The nanobody covers a face of the target where two kinds of surface meet: a greasy patch built from proline, leucine and valine, and beside it a strand rich in basic residues. The target is the T9SS type A sorting domain-containing protein from Candidatus Lokiarchaeota archaeon, possibly a single domain of it. Every structure and every change in binding described here was predicted by computation; none was measured.

Target sequence: MASYNNFIIEAPFAKSTTFRLRQNYPNPFSKSGRQGTAITKIHFDLSRTDDAVLKIYNVLRQEISTLAQGKYQPGRHEIGFEAANLPADVYPYVLRIGDRVLTKKMLVVD
Starting nanobody sequence: EVQLVESGGGLVQAGGSLRLSCAASGFTVSDYEMYWYRQAPGKEREWVAAILTDGSTYYADSVKGRFTISRDNSKNTVYLQMNSLKPEDTAVYYCNVDVEVGDDETIDYWGQGTQVTVSS

The predicted pose of the binder on its target:
Amino acid sequence: MASYNNFIIEAPFAKSTTFRLRQNYPNPFSKSGRQGTAITKIHFDLSRTDDAVLKIYNVLRQEISTLAQGKYQPGRHEIGFEAANLPADVYPYVLRIGDRVLTKKMLVVD
Amino acid sequence: EVQLVESGGGLVQAGGSLRLSCAASGFTVSDYEMYWYRQAPGKEREWVAAILTDGSTYYADSVKGRFTISRDNSKNTVYLQMNSLKPEDTAVYYCNVDVEVGDDETIDYWGQGTQVTVSS
């Protein structure tokens, strides 16, 4: 059956054309799951194979955790994080790829 | 140029109320998550409240039920209504935003702060 206003079928997602650090989801997220899941997901995109380091800090810039460290292929990557032992607060997470630094904030609630 | 200017601090008796203002320029407040923080003498800075782009609001446990964050888009201003103030609320209060510059950079902006002093 032909359509006269053809819609291009989207190609399968292959890779990102830019480096990107995406906002965590859910955000906010609950330490206990009462206001959402107890786990949040952080995505980042690479346009080429590179070394990446993803770390979480508190607002005083003290390191809380390293969520990713190593060599990553092009495309979107997903990292899970659970904040069971963290106070309700804002936590910056920082992706370093070479000399690029990308920062977002996650909001942890009770 | 992004600027945040806090105002409305002062001396107030315990049980009293104050409203803080954060006048923003260089960006539209409704496009960004906006935060209030405070820092008491000799203590570390702590998060107080957040208002997200969809208008939802969140609070630290120590202020929940007493403080209300809001915004007025026509004045490009964020507010912190503080009720039932306690001596423990004495601090410098800061407004904060992360503003995206291009696709891959976020810059963290802070105001100069406004002093709130709650006497017993």

Residues are numbered sequentially along each chain, not by an antibody scheme. In the starting design, the greasy patch was met by binder W47, which lay against target D89, V90 and L107, and by binder Y58 in CDR2, which covered target P28, L107 and V109. Binder Y35 in CDR1 rested on target V90 and K105. At the edge, binder Y37 and E44 touched target V59 and L60. CDR3 faced the basic strand: binder D98 and D108 formed salt bridges with target K105, binder E100 formed one with target K104, binder N96 hydrogen-bonded to target K105, and the side chain of binder T106 hydrogen-bonded to the backbone of target T103. Mutations were tried in steps, each on the best design so far, called the reference.

The first step was E33N/E105R. In CDR1, E33 only grazed target Q23 and N27; in CDR3, E105 made slight contact with target L102. With E33N/E105R, the predicted hold of the binder on the target tightened greatly, and the double mutant became the reference. N33 touched the same two residues as lightly as before, and R105 reached target V101 and L102 only marginally. The backbone of binder T106 now also paired with that of target V101, which may have contributed, but the contacts of the exchanged side chains do not explain so large a gain, nor can it be assigned to either mutation.

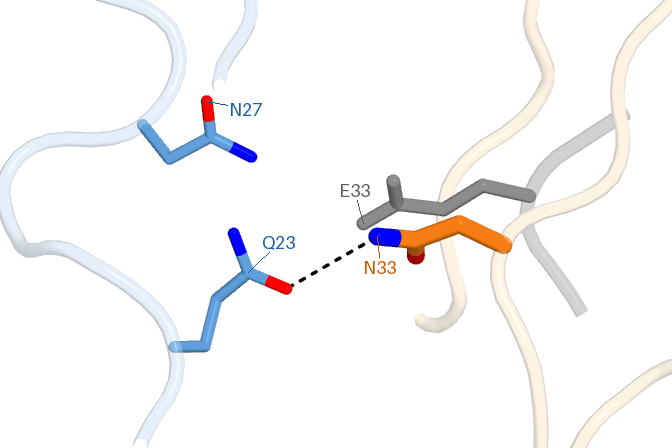
E33N, with the old side chain in gray, the new one in orange and target residues Q23 and N27 in blue. In every panel, a dashed line is a polar contact in that particular model; the text follows the consensus of the predictions, so the two can differ.

The second step was D104Q, in CDR3. D104 lay against target R100 and formed a salt bridge with it. The computed entry for D104Q listed its effect on binding as null, and the reference was kept. Q104 still lay against R100 but, being uncharged, could not keep the salt bridge. The retained packing probably offset that loss.

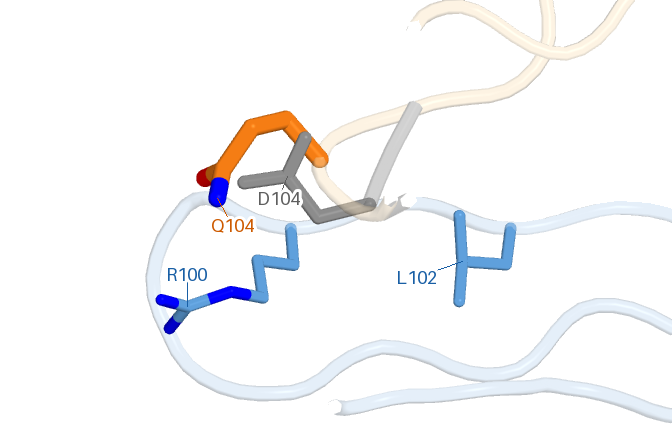
D104Q beside target residues R100 and L102.

The third step was T106N. T106 sat against target L102 and T103, its side chain hydrogen-bonded to the backbone of T103, and its own backbone paired with that of target V101. T106N, within the binding region of the binder, was predicted to disfavor binding to the target, and the reference stood. N106 rested on target K104 instead, and both hydrogen bonds were gone. The bulkier, more polar amide probably did not fit the place that threonine had filled.

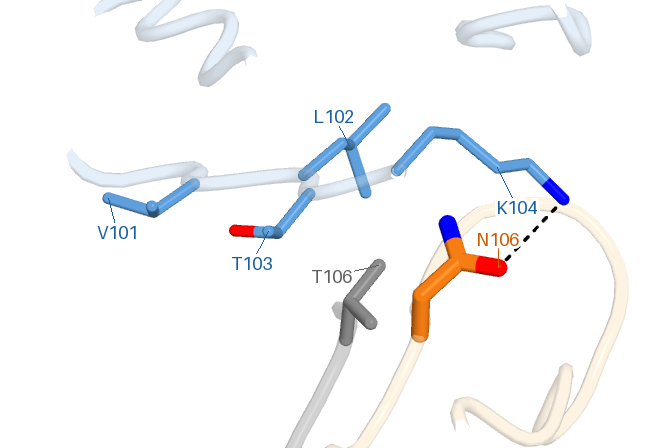
T106N beside target residues V101, L102, T103 and K104.

The fourth step, L52I/Y58V, changed two CDR2 residues. L52 skimmed target N27 and P28, whereas Y58 lay firmly on target P28 and L107. L52I/Y58V: a worse binder, by prediction, and the reference was unchanged. I52 now met target L107, and V58 still touched P28 and L107. Valine is much smaller than tyrosine and has no ring, so it probably covered less of the greasy patch, although the two mutations were not separated.

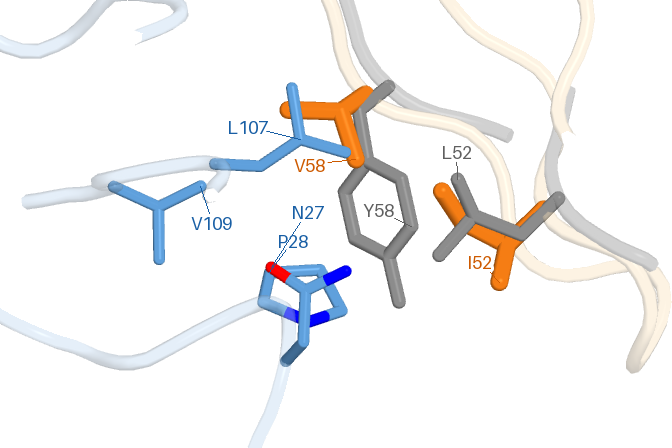
L52I/Y58V beside target residues N27, P28, L107 and V109.

The fifth step was Y35F/Y58G. Y35 lay on target V90 and K105, and Y58 again on target P28 and L107. Predicted binding affinity following Y35F/Y58G turned out lower, and the reference was retained. F35 kept both of its predecessor's contacts, but G58 only brushed target L107 and V109, and the backbone pairing between binder T106 and target V101 was lost. Glycine has no side chain with which to cover the patch, which is the likelier source of the loss, though the pair was tested only together.

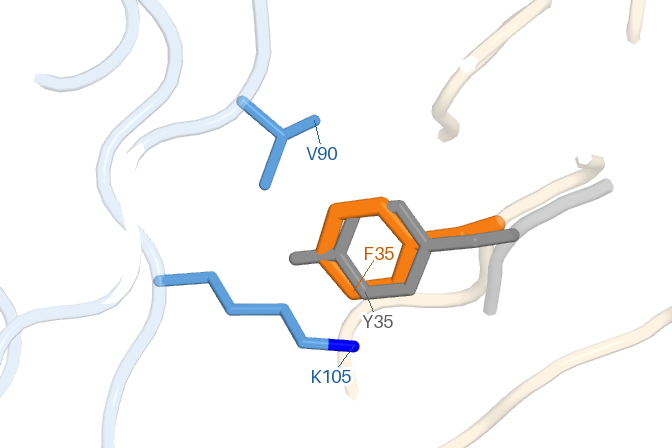
Y35F beside target residues V90 and K105.

The sixth step, L52R/Y58H, returned to the same two CDR2 positions, with L52 grazing target N27 and P28 and Y58 seated on target P28 and L107. Computed for L52R/Y58H: far weaker binding to the target. The reference stayed in place. The complex was not predicted reliably enough for any new contacts to be read. A plausible reason is that a charged arginine and a polar histidine suit a largely nonpolar patch poorly.

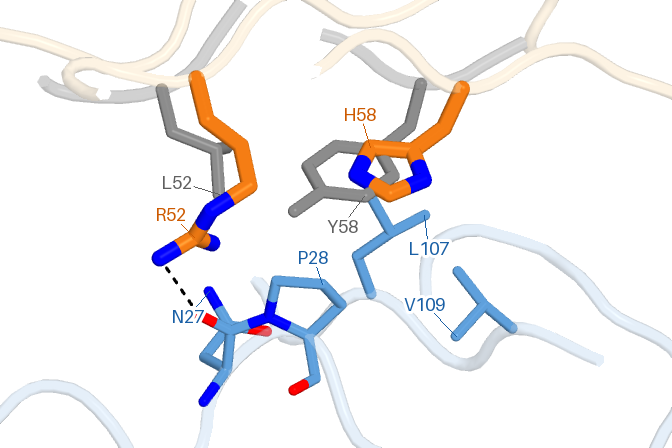
L52R/Y58H beside target residues N27, P28, L107 and V109.

The seventh step was N96E, in CDR3, where N96 hydrogen-bonded to target K105. With N96E, the predicted hold of the binder on the target tightened, and the mutation was carried into the reference. E96 formed a salt bridge with K105, while binder D108 gave up its own bridge to that lysine. Binder L52 also came to rest on target L107. An acidic side chain probably suits the basic lysine better than a neutral amide does.

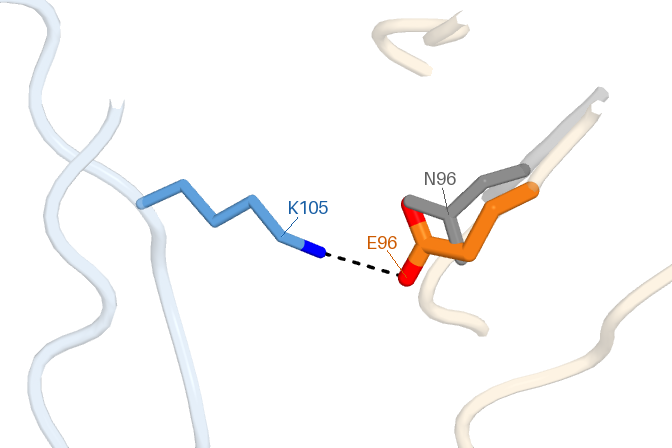
N96E beside target residue K105.

The eighth step was T106N again, now on a reference carrying E96. T106 still packed against target L102 and T103, hydrogen-bonded through its side chain to the T103 backbone, and paired through its backbone with target V101. The computed entry for T106N listed its effect on binding as strongly unfavorable, and the reference did not change. N106 kept only the packing on T103, and binder A50 and L52 lost their contact with target L107. As before, asparagine seemed unable to replace the threonine's combination of contacts.

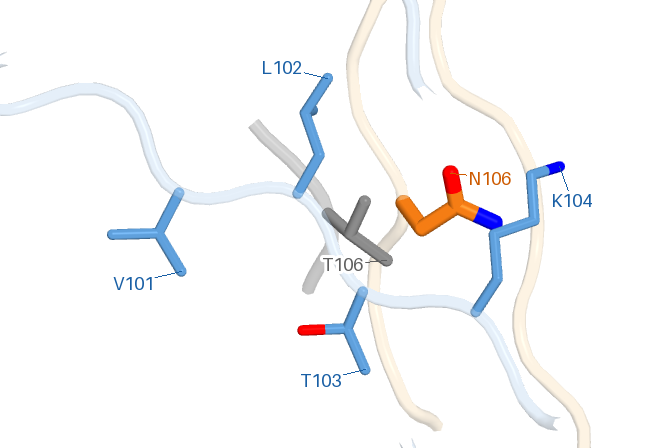
T106N, on the reference with E96, beside target residues V101, L102, T103 and K104.

The ninth step was D104Q, also tried before. In this reference D104 lay against target R100 and its backbone paired with that of target V101, but it no longer formed a salt bridge with R100. D104Q, within the binding region of the binder, was predicted to favor binding to the target, and it joined the reference. Q104 kept both contacts. Its neighbor, binder D103, gained a salt bridge with target R100 and packing on target F19. These may have helped, but the contacts of residue 104 itself do not account for the gain.

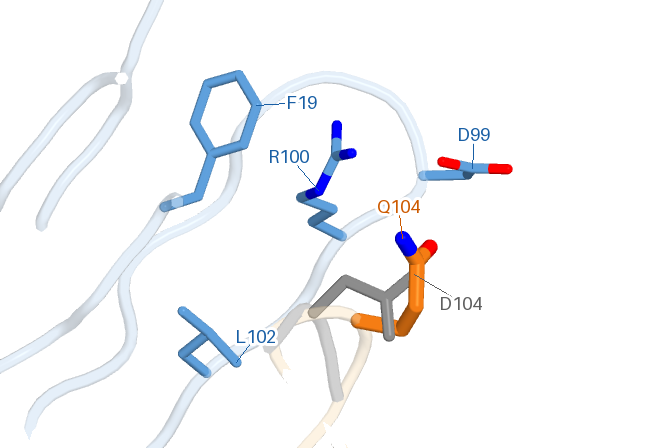
D104Q, on the reference with E96, beside target residues F19, D99, R100 and L102.

The tenth step was D98L/T106Q. D98 formed a salt bridge with target K105, and T106 held target V101, L102 and T103 as described. D98L/T106Q: a far worse binder, by prediction, and the reference remained. L98 lay on target T103 and K104 without a salt bridge. Q106 kept its contact with L102 and its hydrogen bond to the T103 backbone, but not the backbone pairing with V101. Binder D103 also let go of target F19 and R100. Leucine cannot pair with a lysine's charge, which probably explains part of the loss; the share of each mutation is unknown.

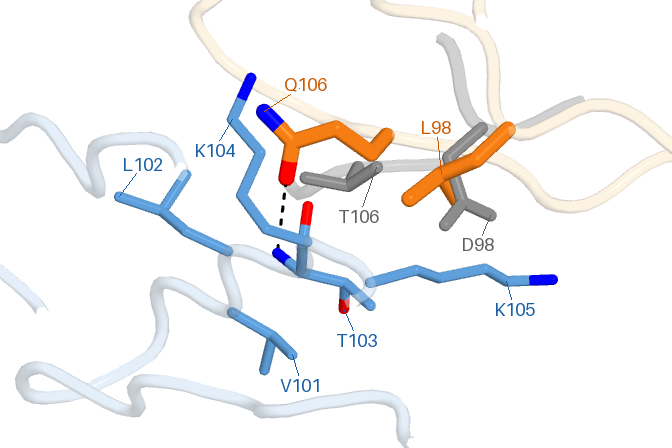
D98L/T106Q beside target residues V101, L102, T103, K104 and K105.

The eleventh step was V101I, in the binder's CDR3. This valine, not to be confused with V101 of the target, had no lasting contact with the target. Predicted binding affinity following V101I turned out essentially unchanged, and the reference was kept. I101 made no lasting contact either, so a small increase in greasy bulk there probably had little to act on.

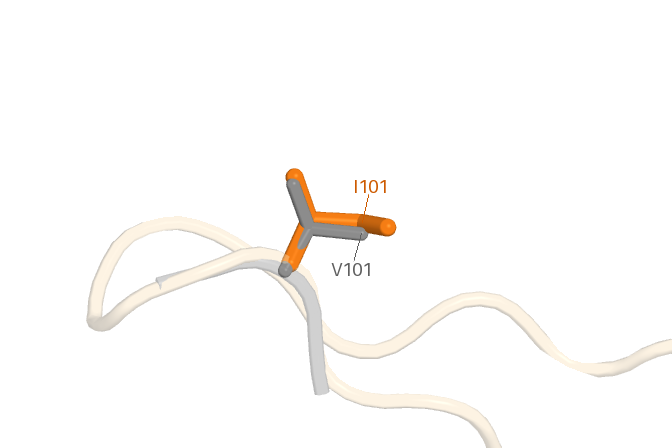
V101I in the binder, with no target residue close enough to be drawn.

The twelfth step was D98E/Q104L. D98 bridged to target K105; Q104 lay on target R100 and paired through its backbone with target V101. Computed for D98E/Q104L: far weaker binding to the target. The reference held. E98 packed on target T103, K104 and K105 but formed no salt bridge, and L104 kept only R100. Binder T106 lost its backbone pairing with target V101, and binder D103 its contacts with target F19 and R100. Glutamate has the same charge as aspartate but is longer, which may have spoiled the bridge; the effect of leucine cannot be separated from it.

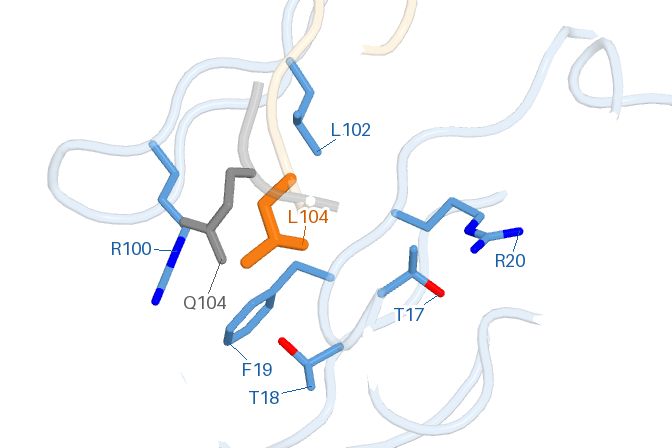
Q104L, with the old binder laid onto the new pose, beside target residues T17, T18, F19, R20, R100 and L102.

The thirteenth step was L52I/E96S. L52 skimmed target N27 and P28, and E96 bridged to target K105. With L52I/E96S, the predicted hold of the binder on the target loosened markedly, and the reference was not replaced. The binder shifted on the target. I52 settled on P28, S96 touched nothing lastingly, and binder Y35 came away from K105. Serine is short and uncharged, so the lost salt bridge is a likely contributor.

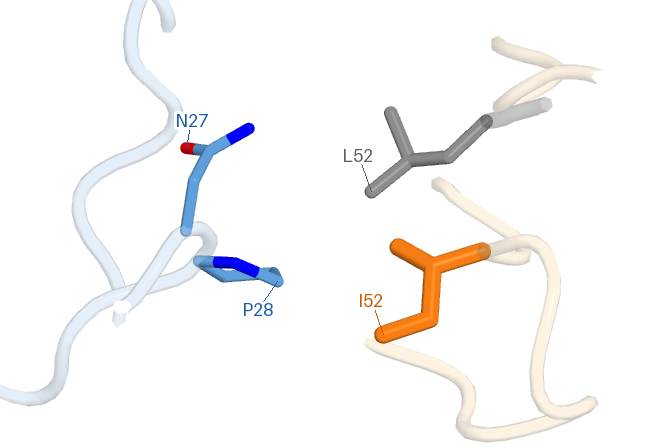
L52I beside target residues N27 and P28.

The fourteenth step was E96N/T106G. E96 bridged to target K105, and T106 held target V101, L102 and T103. The computed entry for E96N/T106G listed its effect on binding as strongly unfavorable, so the reference stayed. N96 hydrogen-bonded to K105, but G106 made no lasting contact, and the backbone pairing of binder Q104 with target V101 was also lost. Without a side chain, glycine could neither pack nor hydrogen-bond as threonine had, which probably weighed heavily.

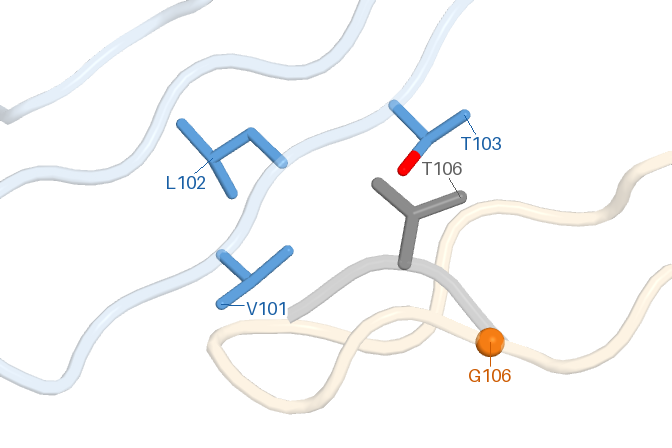
T106G beside target residues V101, L102 and T103.

The fifteenth step was N33D/Q104D. N33 grazed target Q23 and N27; Q104 lay on target R100 and paired through its backbone with target V101. N33D/Q104D, within the binding region of the binder, was predicted to have a neutral influence on binding to the target, and the reference was kept. D33 just touched Q23. D104 kept both earlier contacts and added target F19, while binder D103 lost F19 and its salt bridge with R100. The new packing may have balanced that loss.

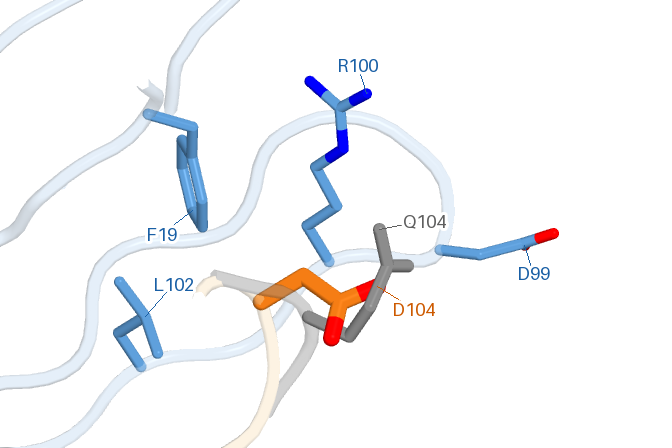
Q104D beside target residues F19, D99, R100 and L102.

The sixteenth step was N33D/Y58F. N33 again grazed target Q23 and N27, and Y58 lay on target P28 and L107. N33D/Y58F: no real change in binding, by prediction, and the reference stood. D33 just touched Q23, and F58 kept both of the tyrosine's contacts. The aromatic ring, rather than its hydroxyl, therefore probably does most of the work at position 58.

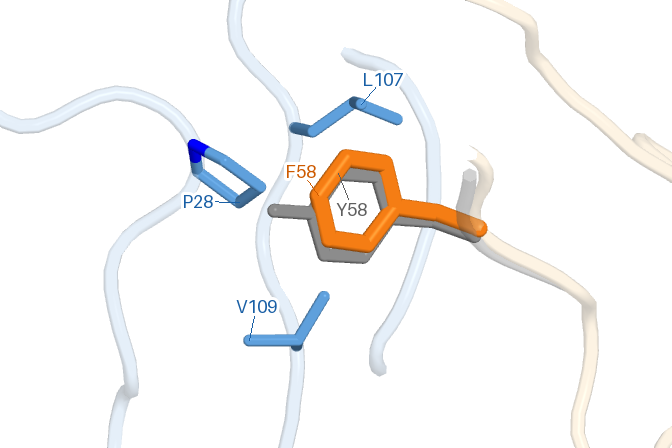
Y58F beside target residues P28, L107 and V109.

The best design overall was thus the reference set at the ninth step, which carries E33N, E105R, N96E and D104Q and is predicted to bind far better than the starting design.

Final nanobody sequence: EVQLVESGGGLVQAGGSLRLSCAASGFTVSDYNMYWYRQAPGKEREWVAAILTDGSTYYADSVKGRFTISRDNSKNTVYLQMNSLKPEDTAVYYCEVDVEVGDQRTIDYWGQGTQVTVSS

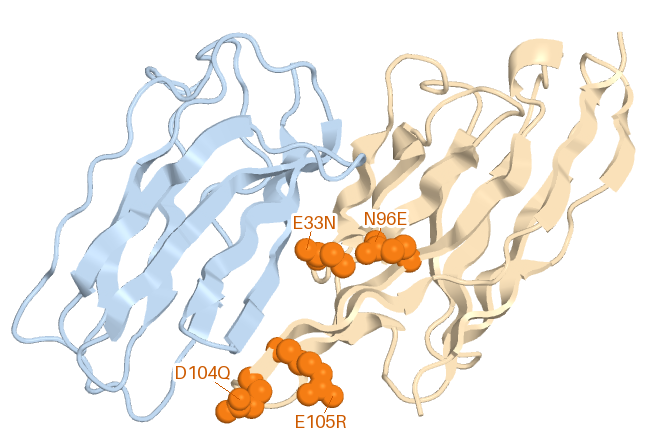
The whole final complex, with the target in pale blue, the binder in pale orange and the side chains that differ from the start as orange spheres.

Taken together, the predictions favor a binder that answers each half of this surface in kind. On the greasy patch around target P28 and L107, position 58 appears to need an aromatic ring: phenylalanine was tolerated in place of tyrosine, whereas valine, glycine and histidine each appeared in a weaker pair. Binder W47 lies on the same patch but was never varied. At position 52, isoleucine and arginine appeared only in weaker pairs, so leucine is the safer choice, without proof that it matters.

Against the basic strand, the predictions favor acidic side chains. Glutamate at position 96 outperformed asparagine in a direct comparison, and aspartate at 98 is best kept, since leucine and even glutamate there accompanied large losses. Binder E100, bridging to target K104, was not tested. Threonine at 106 is the clearest requirement: asparagine alone weakened predicted binding twice, and glutamine and glycine fared badly in pairs. Each of these replacements lost the backbone pairing with target V101.

Position 104 accepts glutamine or aspartate, with the preference depending on the rest of the design, while leucine appeared only in a much weaker pair. Positions 33 and 101 of the binder seem permissive toward the small changes tried. The large early gain from E33N/E105R remains unexplained by contacts, and is best kept as a pair until each mutation is tested alone. What the predictions advise against is placing charge or polarity on the greasy patch, shrinking the side chain at 58, removing acidic groups that face target K105, and replacing T106.